The surface covered by the binder brought together a helix, several strands and the neighboring loops of a HybE-family [NiFe] hydrogenase assembly chaperone from Marinobacterium. The binder was a nanobody (VHH) of 117 residues, numbered here sequentially along the chain, as is the target. The structures and outcomes that follow are all computed predictions, and none has been tested by experiment.

Target sequence: MTEQDSAAEILQVYREATARMAGLPMYNPALEPAMFGWQQLDGAQVGILILPWCLNLVWRPDESGLMPPKGESCVLSLASGEYEGIVAYNESVGHYGSASLLSDTRGLQSQADAQSLAAEIAALIFTAPQPSTDKDSAAPDAAAQAENPRRRELFRRMLGASQGK

Starting nanobody sequence: QVQLQESGGGLVQAGGSLRLSCAASGSTSNIIYMGWYRQAPGKQRELVAVIVNTTPIYADSVKGRFTISRDNAKNTVYLQMDSLRPEDTAVYYCNAIVSGDGYNVYWGQGTQVTVSS

Computed backbone of the complex, before any changes:
């Protein structure tokens, strides 16, 4: 199975969910389901799932039998740290992990805004923290966030919410 | 796989208050959204309030009068309704949305709220 096939299987689960979620107040009609930055890392394929109602970190382990049962906690170790999520299950995908990155998308006005935010998050979470003699050299995403107060607030809340779901 | 039980509806005089509760049971892990909708006779079901994680969203017609809150430990959502008006008369429905396996949506049976003038 290729990386594109693996991401497409997960994405299809959430495309099917749009019919149930459309018209609800958390649904942002400016957005559509998309996978950003899907890549193979040590032990798992990982990416950022964009949905009209949230952004999630999702990962599919190379060995799905190693995942805890659906609904239990799981942890993904990335260069930036550890991310606690919940085990999900779908018959087409098997067991996979999902962690909340953003639980309210109503501040995003377009798919391009969502893709840009996902890119900023990816740069933050997929790279190791670097020692900095100048703050702007270590965190391009942080500089971009500082220039946009609304995006800066969303990103701050997103990182602070990782302890919940 | 989630069951929702509403309570707290009834008859009340205009200007009065009611508090609705909705308790979720069953497979309640990963309930990410809970909320309240209402349907008056001859009208479409409309949003009243929903709580997204910790952030409430209100319909304009109820802002300042209604307050939604959630107790995650009990998987229960509340709607405090103050300064009630006859036009708030409706059946109030609770819903819950579960993530993790495709965002399934669950609805309660509804509870009647009647506001007399």
């Amino acid at each position: 199975m290729t990386e594109q096939d693996s991401a497409a299987e997960i994405l299809q689960v959430y495309r099917e969910a749009t019919a149930r979620m459309a018209g609800l107040p958390m649904y942002n009609p400016a957005l559509e389901p998309a996978m950003f930055g899907w890549q193979q890392l040590d032990g798992a394929q990982v990416g950022i799932l964009i949905l009209p109602w949230c952004l999630n970190l999702v990962w599919r382990p190379d060995e799905s039998g190693l995942m805890p049962p659906k609904g239990e906690s799981c942890v993904l170790s990335l260069a930036s740290g550890e991310y606690e999520g919940i085990v999900a299950y779908n018959e087409s995908v098997g067991h996979y992990g999902s962690a909340s990155l953003l639980s309210d998308t109503r501040g995003l006005q377009s798919q391009a805004d969502a893709q840009s935010l996902a890119a900023e998050i990816a740069a933050l979470i997929f790279t190791a923290p670097q020692p900095s003699t100048d703050k702007d050299s270590a965190a391009p995403d942080a500089a971009a966030q500082a220039e946009n107060p609304r995006r800066r607030e969303l990103f701050r809340r997103m990182l602070g919410a990782s302890q919940g779901k | 796989q989630v069951q929702l039980q509403e309570s707290g509806g009834g008859l009340v005089q205009a200007g009065g208050s009611l508090r609705l509760s909705c308790a979720a049971s069953g497979s309640t892990s990963n309930i990410i959204y809970m909320g309240w909708y209402r349907q008056a006779p001859g009208k479409q079901r409309e949003l009243v309030a929903v709580i997204v994680n910790t952030t409430p969203i209100y319909a304009d017609s109820v802002k300042g009068r209604f307050t939604i809150s959630r107790d995650n430990a009990k998987n229960t959502v509340y709607l405090q309704m103050d300064s009630l008006r006859p036009e708030d008369t409706a059946v109030y429905y609770c819903n819950a949305i579960v993530s993790g396996d495709g965002y399934n949506v669950y609805w309660g049976q509804g509870t009647q709220v009647t506001v007399s003038s």

On the target, the helix presented Tyr14, Arg20 and Met21, the strands Leu51 and Asn56, and the loops Pro25, Met26, Trp53, Lys70 and Arg106. The nanobody met this surface with its three complementarity-determining regions (CDRs) and part of its framework. Each step altered the best design so far, called the parent sequence, and was judged against it.

Relative to the parent sequence, Gly102 to Ser together with Tyr103 to Gly, both in CDR3, greatly weakened the predicted association. The binder's Tyr103 had packed against the target's Tyr14, Met21, Leu51 and Trp53 and hydrogen-bonded to its Asn56, while the backbone at both positions had bonded to its Arg20. The variant could not be placed reliably on the target. Losing a large ring from a hydrophobic site was a plausible cause, although the serine may also have contributed.

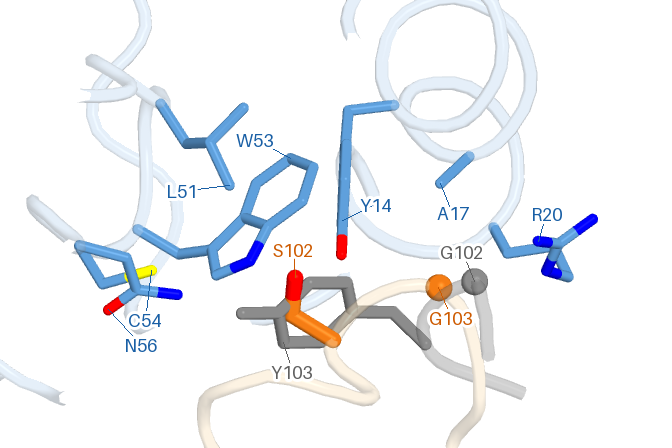
Gly102 to Ser and Tyr103 to Gly near the target's Tyr14, Arg20, Leu51 and Trp53, with old side chains in gray, new ones in orange and target residues in blue. Only one of the repeated predictions is pictured each time, with dashes for its possible hydrogen bonds; the discussion ignores those that don't recur across predictions.

In the Ile97 to Met variant, also in CDR3, the modelled interaction was much weakened. The isoleucine had rested against the target's Met21 and Met26, and with methionine no dependable binding arrangement emerged. Both residues are hydrophobic, so the result suggested a need for a compact, branched shape over a longer, flexible one.

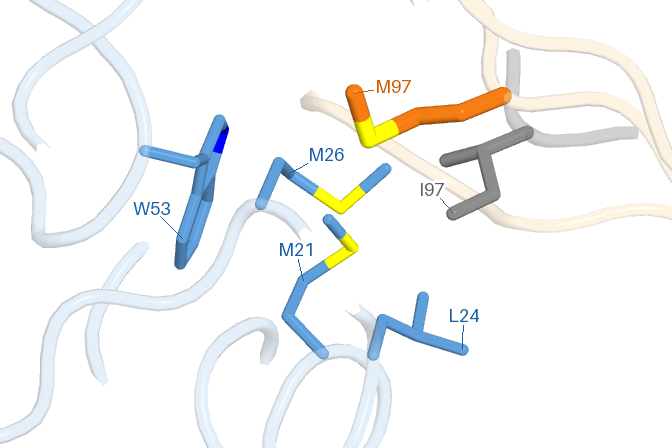
Ile97 to Met beside the target's Met21, Leu24, Met26 and Trp53.

The predicted effect of Tyr33 to Leu, in CDR1, was to reduce binding sharply. The tyrosine had lain against the target's Met21, Met26 and Trp53 and formed a hydrogen bond to the Trp53 backbone. Leucine offers neither a flat ring nor a polar tip, which may explain why the modelled complex became uncertain.

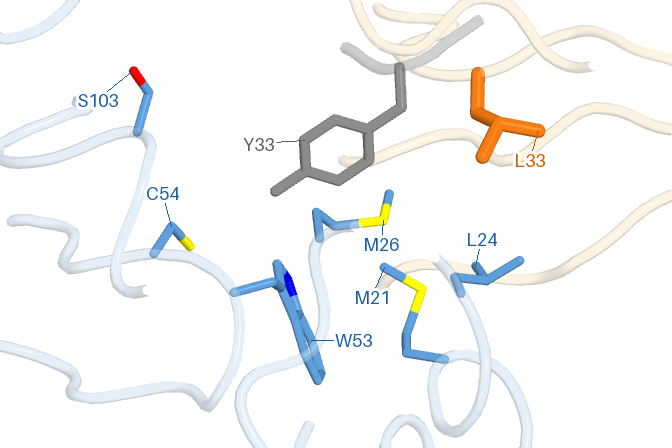
Tyr33 to Leu among the target's Met21, Met26, Trp53 and Ser103.

Applied to the parent sequence, Val50 to Leu in CDR2 and Gly102 to Met in CDR3 strongly disfavored predicted binding. The valine had touched the target's Pro25, and the glycine backbone had bonded to its Arg20. Both substitutions added bulk at existing contacts, and either could have been responsible for the lack of a credible complex.

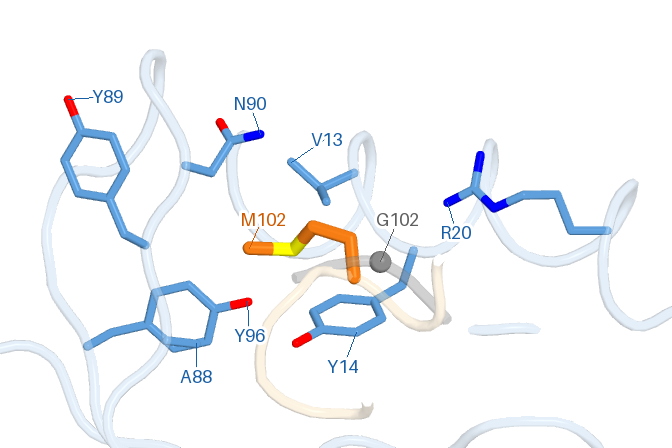
Gly102 to Met near the target's Tyr14, Arg20, Ala88 and Tyr89.

Ile31 to Leu, in CDR1, rendered the binder stickier toward the target in the prediction. Neither side chain made lasting contact with the target, so the contacts did not explain the gain; an indirect effect on loop shape was one possibility. Leu31 was carried forward in the new parent sequence.

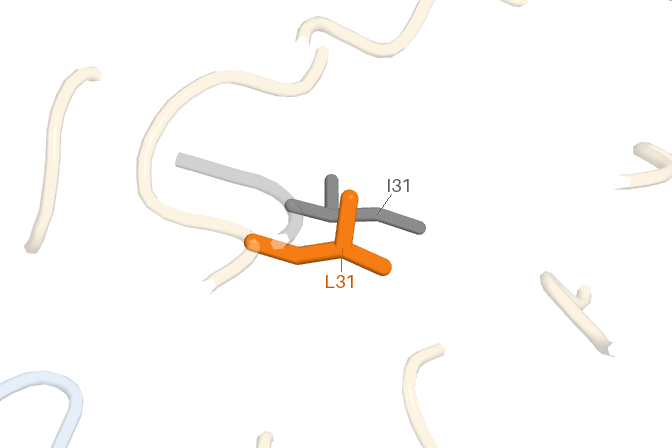
Ile31 to Leu, with no target residue close enough to be drawn.

Compared with this new parent sequence, Tyr103 to Trp greatly weakened the computed association. The tyrosine had fitted among the target's Tyr14, Ala17, Met21, Leu51 and Trp53, with a hydrogen bond to its Asn56. Tryptophan preserved aromatic character but gave no reliable fit, suggesting that its fused rings were too large or awkwardly shaped for the site.

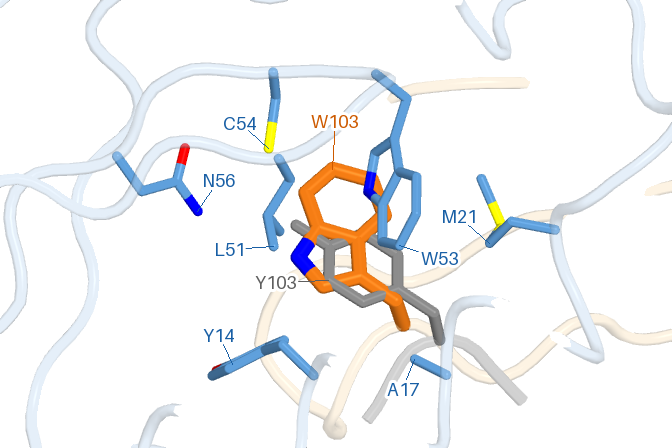
Tyr103 to Trp among the target's Tyr14, Ala17, Met21, Leu51, Trp53 and Asn56.

In the Ser29 to Ala variant, in CDR1, the predicted interaction was essentially preserved. The serine had hydrogen-bonded to the backbone of the target's Gly71, and the alanine simply packed against the same residue. A hydrogen bond that competes with water often yields little net benefit, as may have been the case here. The parent sequence kept Ser29.

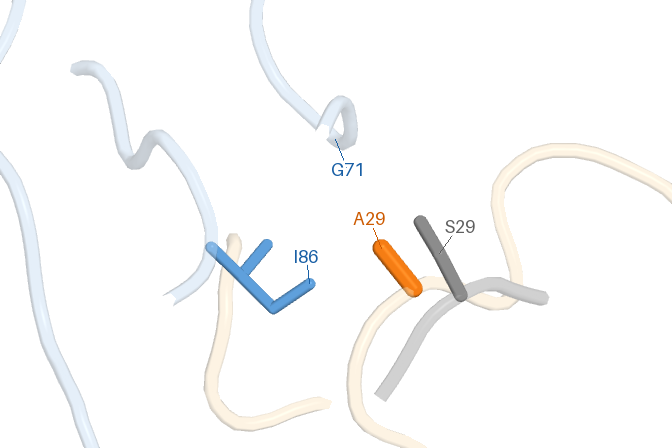
Ser29 to Ala beside the target's Gly71 and Ile86.

What Asp101 to Gln combined with Tyr103 to Asp did to predicted binding was to reduce it severely. In CDR3 of this parent sequence, Asp101 only grazed the target's Lys70, whereas Tyr103 occupied the hydrophobic site. No trustworthy complex was obtained. Burying a carboxylate among nonpolar groups is costly, making position 103 the likelier cause, though the two effects were not separated.

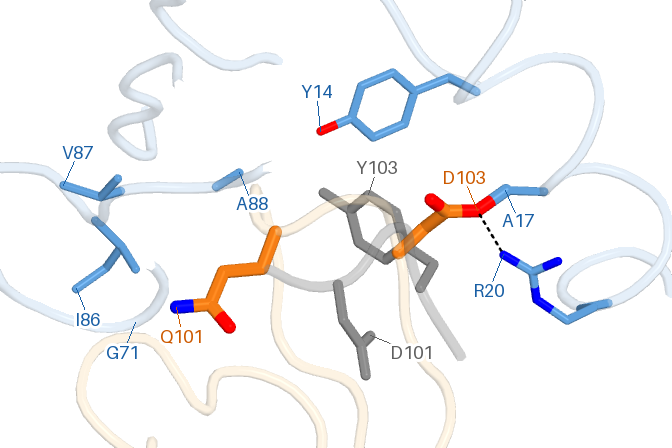
Asp101 to Gln and Tyr103 to Asp near the target's Tyr14, Ala17, Arg20 and Ile86.

Introduced into CDR1 of the parent sequence, Ile32 to Tyr disfavored modelled binding. The isoleucine had made no persistent contact, whereas the tyrosine packed against the target's Trp53 and hydrogen-bonded to its backbone. These additions did not account for the decline, and they illustrated that more contact need not mean a better design.

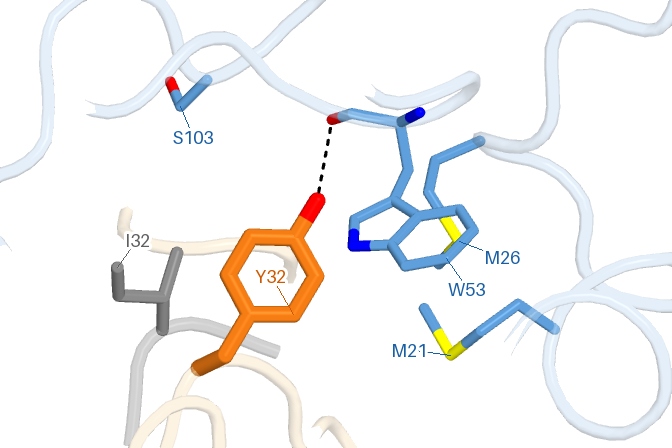
Ile32 to Tyr near the target's Met21, Met26, Trp53 and Ser103.

Pro56 to Lys in CDR2, paired with Asp101 to Asn in CDR3, left the binder far less sticky toward the target, as modelled. The proline had made no regular contact and the aspartate only a marginal one with the target's Lys70, yet the variant had no well-defined placement. Loss of the proline's backbone rigidity or of the negative charge near the lysine might have been responsible.

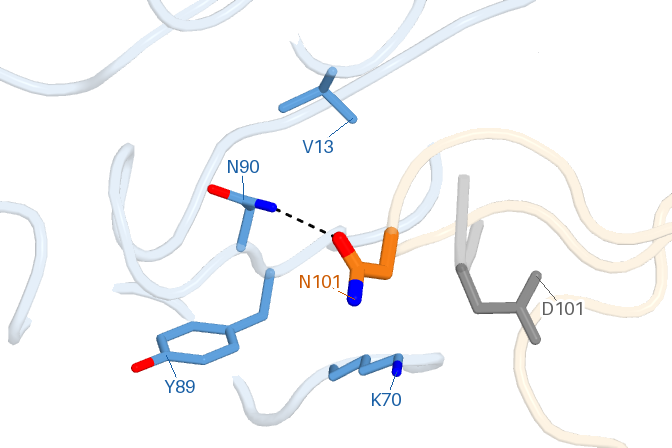
Asp101 to Asn near the target's Val13, Lys70, Tyr89 and Asn90.

Relative to the parent sequence, Tyr33 to Gln in CDR1 with Ser99 to Glu in CDR3 weakened the predicted association. Glutamine retained the tyrosine's contact with the target's Met26, and glutamate formed hydrogen bonds to the target's Asn56 and Ser98, where the serine had made no stable contact. The new bonds may have failed to offset the loss of the ring, but neither substitution was tried alone.

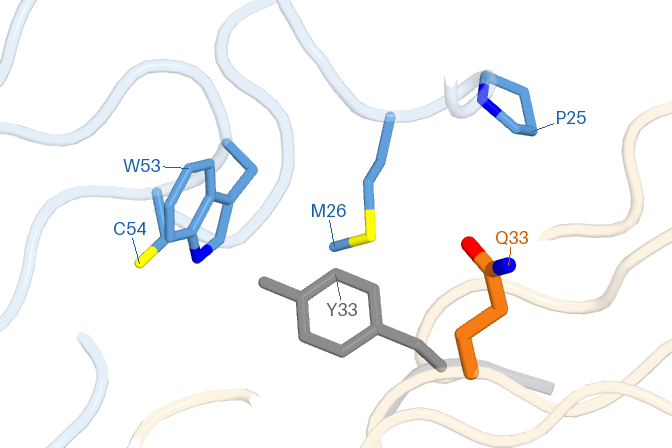
Tyr33 to Gln beside the target's Pro25, Met26, Trp53 and Cys54.

In the variant carrying Val52 to Met in CDR2 and Asp101 to Val in CDR3, the computed interaction was greatly weakened. Val52 had packed against the target's Met26 and Ser103, and Asp101 had brushed its Lys70. The variant found no convincing position on the target. A long methionine might have fitted poorly, or the missing charge might have mattered; the pairing left both explanations open.

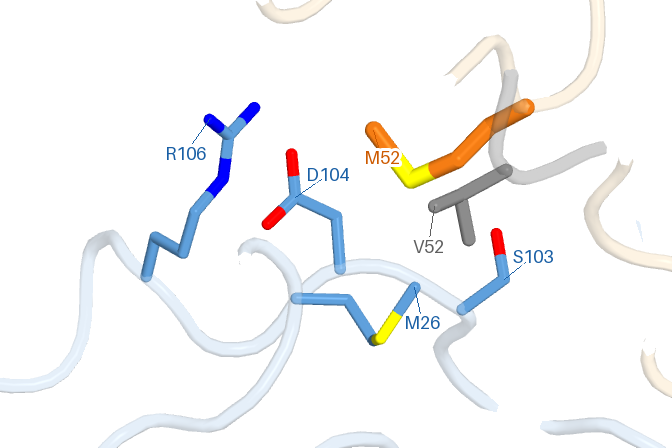
Val52 to Met beside the target's Met26, Ser103, Asp104 and Arg106.

The expected effect of Gly100 to Gln, in CDR3, was to improve binding. The glycine had only skimmed the target's Lys70, Ala88 and Tyr89, whereas the glutamine packed against Lys70, Ile86 and Ala88. Its methylene groups probably covered unused nonpolar surface while its amide remained compatible with water. Gln100 joined Leu31 in the parent sequence.

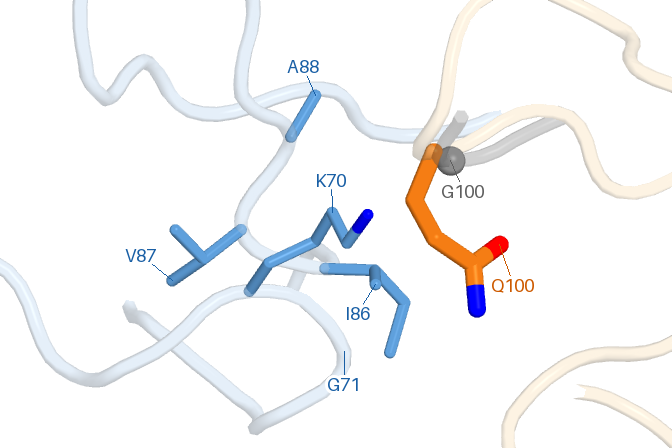
Gly100 to Gln against the target's Lys70, Ile86 and Ala88.

Applied to that parent sequence, Val52 to Ile in CDR2 and Tyr103 to Phe in CDR3 favored predicted binding. Isoleucine kept the valine's contacts with the target's Met26 and Ser103 and extended to Asp104. Phenylalanine gave up a hydrogen bond to the target's Trp53 and contact with Ala17, but stayed against Tyr14, Met21, Leu51 and Trp53, gained Cys54 and retained the backbone bond to Arg20. The tyrosine hydroxyl therefore appeared dispensable.

Elsewhere, the binder's Tyr33 gained hydrogen bonds to the backbone of the target's Trp53 and Ser103, the binder's Asn53 bonded to that same serine, and its Ile57 lost contact with the target's Met26. Neither substitution could be credited alone, and both were carried forward.

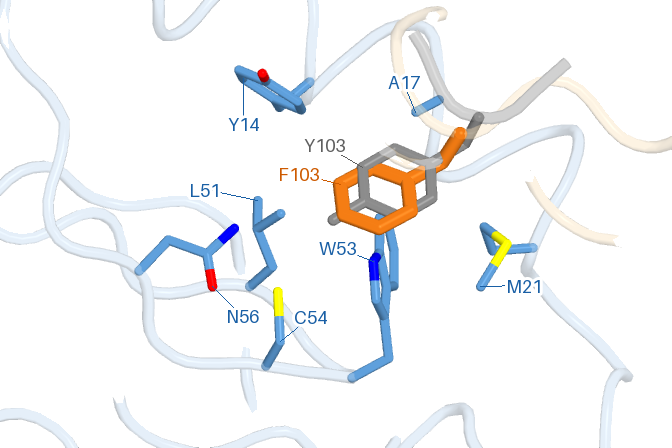
Tyr103 to Phe among the target's Tyr14, Met21, Leu51, Trp53 and Cys54.

Ile32 to Tyr, made this time in the updated parent sequence, rendered the modelled binder much less sticky toward the target. The isoleucine had scarcely reached the target's Ser103, while the tyrosine packed on Trp53 and bonded to the backbone of both residues. The binder's neighboring Tyr33 lost those very interactions. Although the binder's Gln100 gained a backbone bond to the target's Tyr89, the new tyrosine seemed to have displaced a better-placed one.

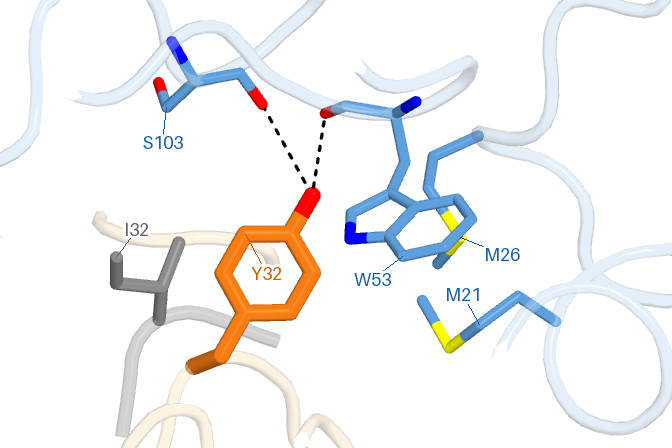
Ile32 to Tyr beside the target's Met26, Trp53 and Ser103.

Against the parent sequence, Ile57 to Gly in CDR2 together with Phe103 to Leu in CDR3 greatly weakened the predicted association. Ile57 had covered the target's Pro25 and Arg106, and Phe103 had filled the site by Tyr14 and Trp53. The complex could no longer be modelled with confidence, plausibly because nonpolar surface had been removed in two places, though the share of each was unknown.

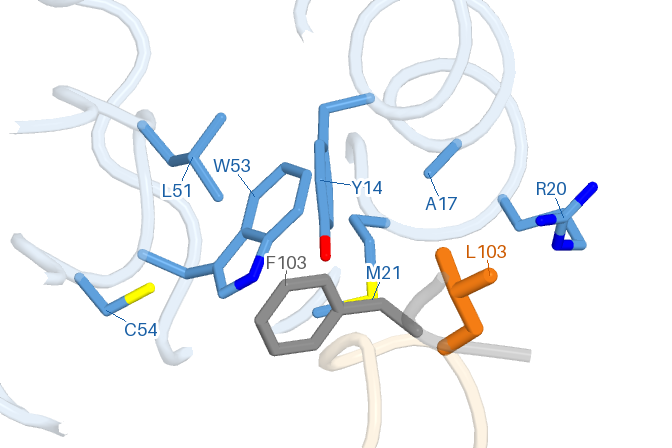
Phe103 to Leu among the target's Tyr14, Met21, Leu51 and Trp53.

In the Gly102 to Pro variant, in CDR3, the predicted interaction was much weakened. The glycine backbone had hydrogen-bonded to the target's Arg20, and with proline the binder's placement became unreliable. Proline restricts the backbone and lacks an amide hydrogen. Together with the earlier serine and methionine variants, this suggested that the loop needed glycine's small size or conformational freedom.

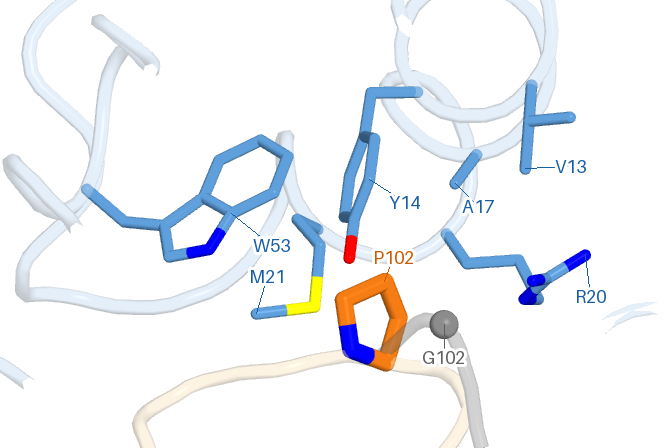
Gly102 to Pro near the target's Tyr14, Ala17, Arg20 and Trp53.

What Gln100 to Thr with Gly102 to Pro did to computed binding was to reduce it greatly. CDR3 adopted a different arrangement: Thr100 bonded through its backbone to the target's Tyr14 and touched its Ser98, replacing the glutamine's packing on Lys70, Ile86 and Ala88. Pro102 lost the bond to Arg20 and lay against the target's Tyr14, Met21 and Trp53, where the binder's Phe103 had packed. That ring shifted to the target's Val13 and Ala17, losing Tyr14 and its own backbone bond to Arg20, and the binder's Ser29 released the target's Gly71. The proline appeared to have taken the ring's place without serving as well.

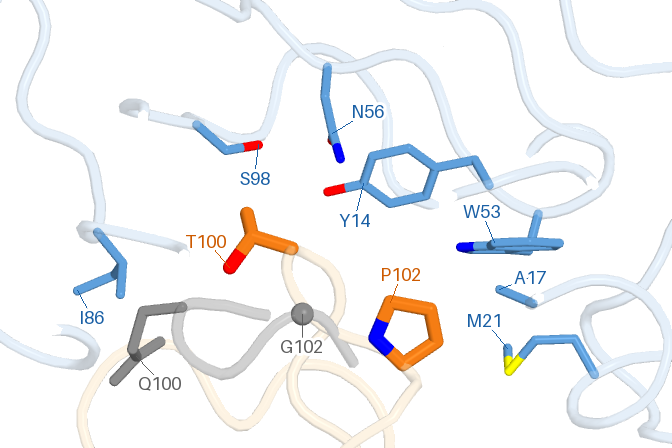
Gln100 to Thr and Gly102 to Pro near the target's Tyr14, Met21, Trp53 and Ser98, with the old binder laid onto the new pose.

The best design overall thus carried Ile31 to Leu, Val52 to Ile, Gly100 to Gln and Tyr103 to Phe. It was predicted to bind far better than the starting nanobody, with a confidently modelled interface.

Final nanobody sequence: QVQLQESGGGLVQAGGSLRLSCAASGSTSNLIYMGWYRQAPGKQRELVAVIINTTPIYADSVKGRFTISRDNAKNTVYLQMDSLRPEDTAVYYCNAIVSQDGFNVYWGQGTQVTVSS

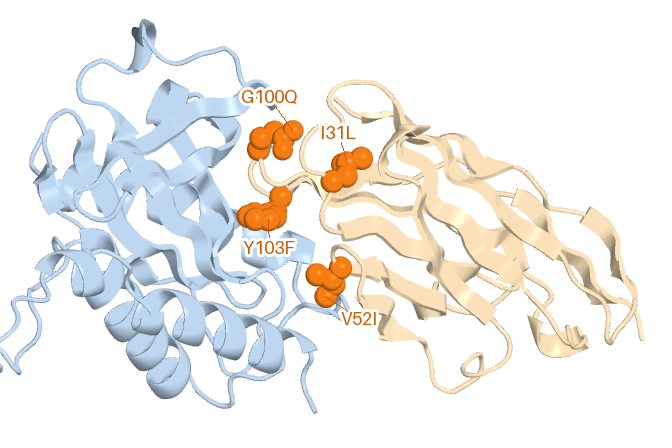
The whole final complex, with the target in pale blue, the binder in pale orange and the side chains that differ from the start as orange spheres.

For this target, the predictions favored a single aromatic ring at binder position 103, set among the target's Tyr14, Met21, Leu51 and Trp53, preceded by Gly102 so that the backbone could engage the target's Arg20. They favored Tyr33 against the target's Met26 and Trp53, and compact, branched side chains at binder positions 50, 52, 57 and 97 around the target's Met21, Pro25 and Met26. Gln100 usefully extended the interface to the target's Ile86 and Ala88. Asp101, which formed a salt bridge with the target's Lys70 in the final model, seemed worth keeping, although it was never changed alone. Leucine was preferred at binder position 31 for reasons the contacts did not reveal, and position 29 tolerated serine or alanine.

The predictions disfavored tryptophan at binder position 103, proline at 102, methionine at 97, leucine at 33 and tyrosine at 32. Every variant that removed the ring at 103 or the glycine at 102 also fared poorly. Overall, they favored modest extensions of packing that left the central aromatic contacts and backbone hydrogen bonds in place.